# Fitting an antibody Fv to a thioredoxin family protein

The chemical problem at this site is a mixed surface. Its helices expose hydrophobic side chains among polar and charged ones, while the adjoining loops offer backbone groups that can take hydrogen-bonding partners. A binder has to cover the greasy parts without leaving the polar ones buried and unpaired.

The target is a thioredoxin family protein from Terrimonas ferruginea: MRTIICACLLWALPAWSQSAAFSDIMNNALKENKPVVISFSGSDWCLPCMRMHKEIFDTDRFRQATAGYGFYNADFPRRKKNMPAEAVRAVNDSLAARFNPEGKFPFTVVISPAGKLIHSWEGFPDSGIESFYATLQTIRNDYGK

The starting binder is an antibody Fv: VH: QVQLQQSGAELVKPGASVKLSCKASGYTFTSHNLYWVKQRPGQGLEWIGEINPKSGNANFNEKFKSKATLTVDKSSSTAYMQLSSLTSEDSAVYYCTRPPPDDYWGQGTLVTVSA VL: DIQMTQSPASLSVSVGETVTITCRASENIYNLLAWYQQKQGKSPQLLVYAADNLADGVPSRFSGSGSGTQYSLKINSLQSEDFGSYYCQHYFVNPWTFGGGTKLEIK

Nothing here has been measured; structures and outcomes alike are computed predictions. Numbering is sequential along each chain and follows no antibody scheme. Binder residues are marked VH or VL, and each step starts from the current lead, the best design so far.

## Step 1: VH S31N + N33H

Both replacements are in CDR-H1, where VH S31 rests against target K145 and VH N33 just grazes target N33. Under S31N + N33H, predicted binding is better, and the variant becomes the current lead.

VH H33 now hydrogen-bonds to target N33, which VH N31 only brushes, and VH K54 settles against target Y143. Histidine's longer reach may be what helps, though the two replacements are not tested apart.

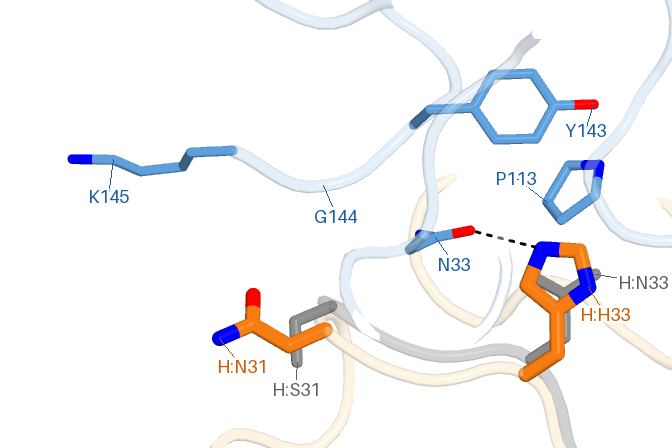
VH S31N + N33H near target N33, Y143 and K145, with old side chains gray, new ones orange and target residues blue. The close-ups each come from a single predicted structure, whose polar contacts are dashed; the text counts only contacts that most of the models share.

## Step 2: VH S55N + VL F92Y

VH S55, in CDR-H2, touches target D142; VL F92, in CDR-L3, sits among target F22, R98 and F99. The variant seems, in the prediction, to bind far less strongly than the current lead, and is set aside.

VH N55 still touches target D142, but VL Y92 retains only target R98. I suspect the added hydroxyl is awkward to bury beside the target's aromatic rings, although the VH replacement could contribute.

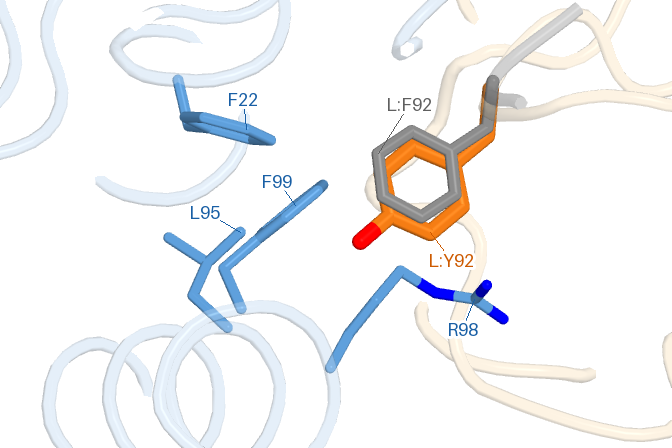
VL F92Y with target F22, L95, R98 and F99.

## Step 3: VL N31H + Y91H

VL N31, in CDR-L1, skims target S23. VL Y91, in CDR-L3, lies against target N27 and L30 and hydrogen-bonds to the former. For this variant, we'd expect binding to be much weaker than the current lead's, so neither replacement stays.

No reliable binding arrangement emerges, leaving no new contacts to explain the loss.

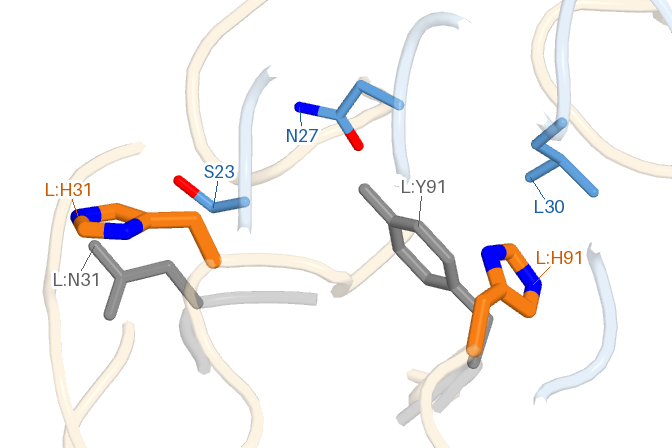
VL N31H + Y91H with target S23, N27 and L30.

## Step 4: VH N59D + VL Y91I

VH N59, in CDR-H2, only just reaches target K116, while VL Y91 bridges target N27 and L30. Carrying this pair, the binder forms a modelled interaction far weaker than that of the current lead, which stands.

VH D59 makes fuller contact with target K116. VL I91 keeps target L30 but gives up N27, and VH P99 loses its hold on target L30. Isoleucine has neither ring nor hydroxyl, a loss that plausibly outweighs any benefit of placing an acid beside lysine.

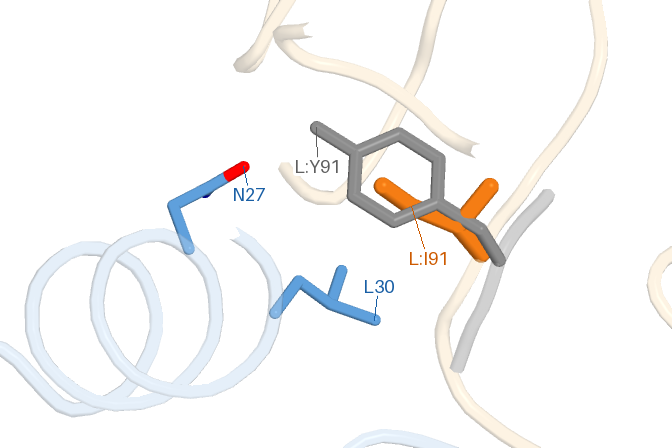
VL Y91I with target N27 and L30.

## Step 5: VL Y30V

VL Y30, in CDR-L1, covers target F22, V91, S94 and L95, with hydrogen bonds to S94 and the L95 backbone. Under Y30V, computed binding is far better, giving a new lead.

VL V30 touches only target F22 and V91, and VL V93 leaves target G115. Across the interface, however, VH H32 gains a hydrogen bond to the target K31 backbone, VH H33 meets target P113, and VH E50 meets target A114. The tyrosine, for all its contacts, may prop the Fv away from a better fit that a compact hydrophobic residue allows.

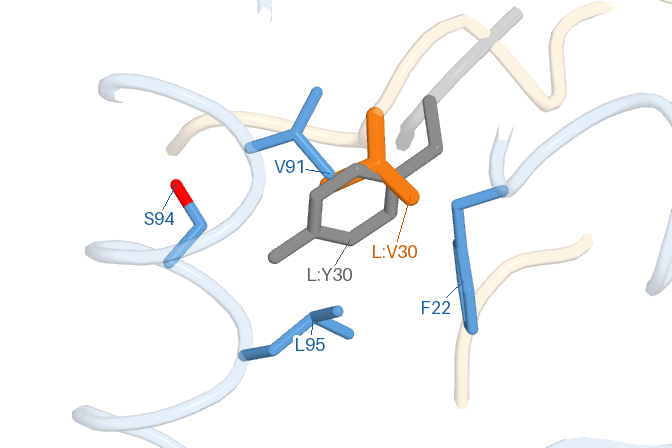
VL Y30V with target F22, V91, S94 and L95.

## Step 6: VL V30D + F92Y

VL V30 leans on target F22 and V91, and VL F92 on target F22, L95, R98 and F99. This variant is predicted to bind much less strongly than the current lead and is dropped.

Its placement is too uncertain to read contacts from. Pushing a carboxylate and a hydroxyl toward one largely hydrophobic patch probably costs too much in lost hydration.

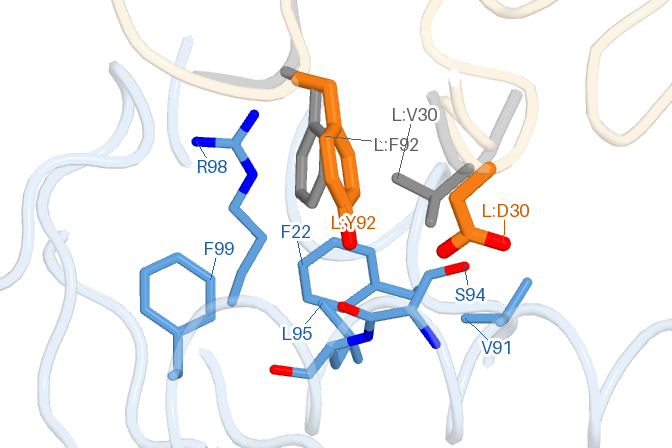
VL V30D + F92Y, overlaid on the earlier design's pose, with target F22, V91, L95, R98 and F99.

## Step 7: VH N57F + VL N94R

These asparagines make only glancing contacts: VH N57, in CDR-H2, with target D142, and VL N94, in CDR-L3, with target A114. We'd expect the variant's binding to be far weaker, so the current lead stays.

VH F57 grazes target K116 and VL R94 presses against target A114. Meanwhile VH H33, E50 and K54 lose contact with target P113, A114 and D142, respectively. Added bulk may wedge VH away from the target loops, and arginine's charge may be unwelcome near target K116.

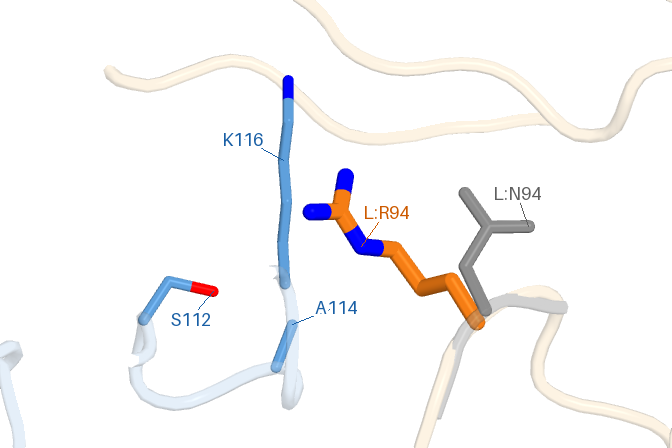
VL N94R with target S112, A114 and K116.

## Step 8: VH P99E + VL N28M

VH P99, in CDR-H3, rests on target L30; VL N28, in CDR-L1, touches and hydrogen-bonds to target S94. With both replaced, the predicted interaction is weaker than the current lead's, and neither is kept.

VL M28 stretches over target A90, V91 and S94 without that hydrogen bond, while VH E99 finds no lasting partner. The VH contacts gained in step 5 disappear. Glutamate is probably a poor substitute for a nonpolar ring beside leucine, but either replacement could be responsible.

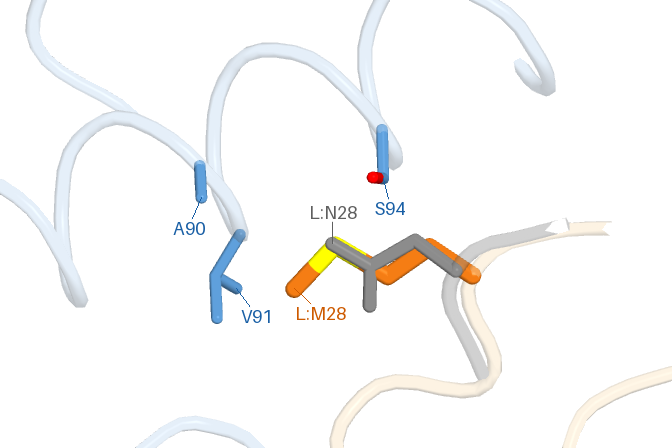
VL N28M with target A90, V91 and S94.

## Step 9: VH P100G

VH P100, in CDR-H3, hardly meets target N27 and L30. Under P100G, modelled binding is worse, and the proline stays.

The Fv adopts a different pose, with VH G100 skimming target Y143. That suggests proline contributes by shaping the loop, a restraint that flexible glycine would remove.

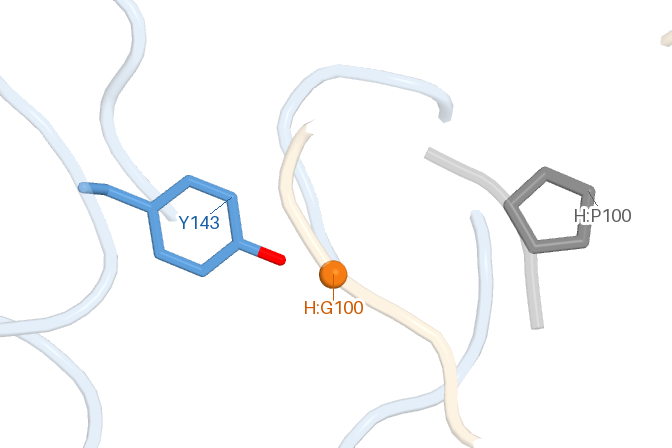
VH P100G near target Y143, with the old binder overlaid on the new pose.

## Step 10: VH E50L + VL V30Y

VH E50, in CDR-H2, contacts target A114, and VL V30 contacts target F22 and V91. By prediction, this variant binds far less strongly than the current lead and goes no further.

VH L50 still meets target A114, and VL Y30 recovers its former contacts. But VH H32 and H33 lose their hydrogen bonds, and the latter also leaves target P113. This largely reverses step 5, making tyrosine the likely cause; the leucine's own effect is unresolved.

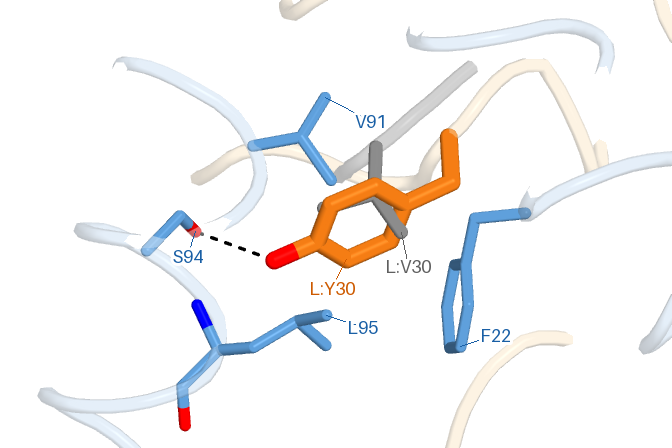
VL V30Y with target F22, V91, S94 and L95.

## Step 11: VH N31S + H32Q

In CDR-H1, VH N31 lies against target K145 and VH H32 hydrogen-bonds to the target K31 backbone. Here we'd expect binding about on par with that of the current lead, which is retained.

VH S31 keeps target K145, and VH Q32 bonds to the backbones of target L30 and K31. VH H33 and E50 come off target P113 and A114, so gains and losses may cancel.

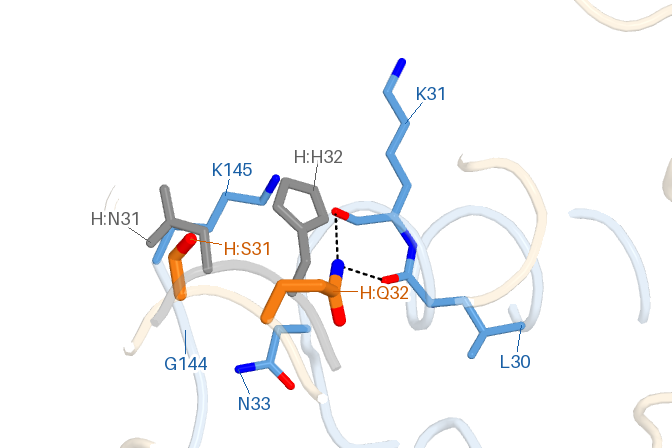
VH N31S + H32Q with target L30, K31, N33 and K145.

## Step 12: VH N31L + P100I

VH N31 touches target K145, while VH P100 sits at the fringe of target N27 and L30. Carrying these replacements, the binder forms a weaker computed interaction than the current lead, and both are discarded.

VH L31 meets target G144 and bonds through its backbone to target N33; VH I100 contacts target L30. Nearby, VH H33 trades target P113 for Y143, VH E50 leaves target A114, and VH K54 moves its hydrogen bond from the backbone of target Y143 to that of N141. These contacts don't clearly explain the result, though losing proline's restraint would agree with step 9.

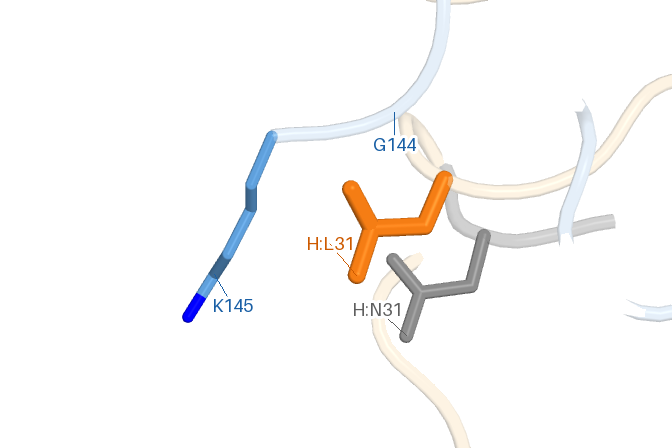
VH N31L with target G144 and K145.

## Step 13: VH H32Q + VL N94Q

VH H32 bonds to the target K31 backbone, and VL N94 scarcely reaches target A114. Under this pair, predicted binding is better, and both replacements join the current lead.

VH Q32 again engages the backbones of target L30 and K31. VL Q94 hydrogen-bonds to the target A114 backbone and lies along K116, while VL V93 picks up target F99. Glutamine's extra methylene may supply reach that VL N94 lacks, without arginine's bulk and charge. Step 11 hints that VL Q94 matters, but neither glutamine is tested alone.

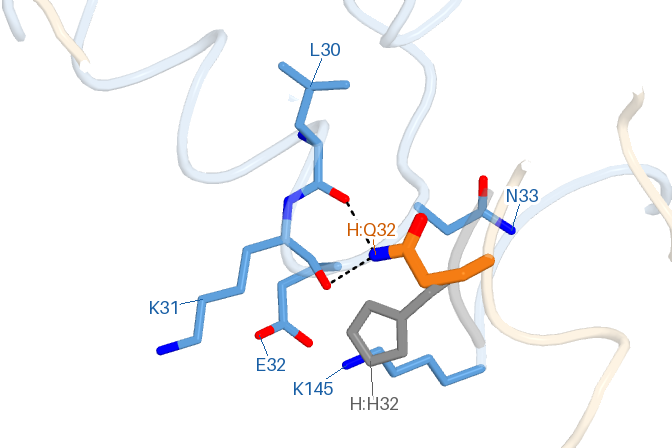
VH H32Q with target L30, K31, E32 and N33.

## Step 14: VH N52F + VL Y91F

VH N52, in CDR-H2, hydrogen-bonds to the target D142 backbone. VL Y91 contacts target N27 and L30, bonding to N27. The variant appears in the prediction to bind less strongly than the current lead and is not kept.

VH F52 meets target N33, VL F91 holds no consistent contact, and VH K54 shifts from target D142 and Y143 to K145. Both replacements remove hydrogen-bonding groups that probably help position the Fv.

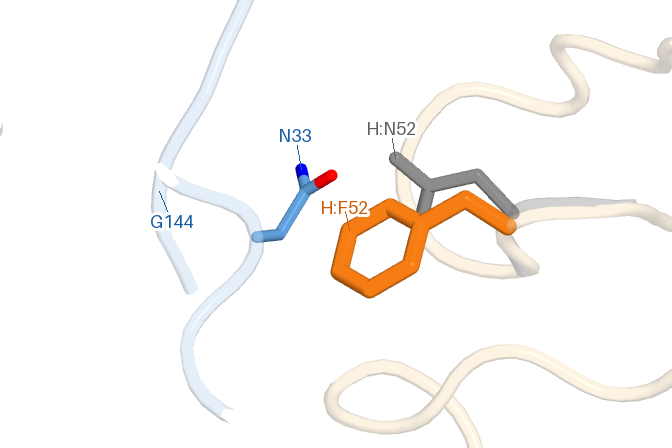
VH N52F near target N33 and G144, with the old binder overlaid on the new pose.

## The final design: VH S31N + H32Q + N33H + VL Y30V + N94Q

The best design comes from step 13 and is predicted to bind far better than the start, with a confidently modelled interface.

Its sequence is: VH: QVQLQQSGAELVKPGASVKLSCKASGYTFTNQHLYWVKQRPGQGLEWIGEINPKSGNANFNEKFKSKATLTVDKSSSTAYMQLSSLTSEDSAVYYCTRPPPDDYWGQGTLVTVSA VL: DIQMTQSPASLSVSVGETVTITCRASENIVNLLAWYQQKQGKSPQLLVYAADNLADGVPSRFSGSGSGTQYSLKINSLQSEDFGSYYCQHYFVQPWTFGGGTKLEIK

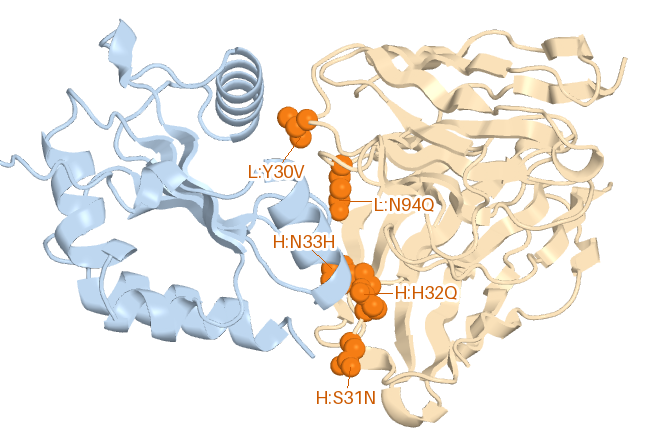
The whole final complex, with the target pale blue, the binder pale orange and side chains that differ from the start as orange spheres.

On the hydrophobic patch around target F22, the predictions favor a compact nonpolar residue at VL 30 and phenylalanine at VL 92, flanked by a salt bridge from VL E27 to target R98. Around target N27 and L30, they favor keeping VL Y91, with both ring and hydroxyl, and the prolines at VH 99 and 100.

Elsewhere they favor polar side chains of suitable reach: VH H33 for target N33, and VH Q32, N52 and K54 and VL Q94 for the target's exposed backbone.

They disfavor tyrosine at VL 30 and glycine at VH 100, the comparisons made in isolation. Paired replacements argue more tentatively against acids at VL 30 and VH 99, a hydroxyl at VL 92, phenylalanine at VH 52 or 57, and arginine at VL 94. Above all, they favor side chains that let both chains seat together, even at the price of some local contacts.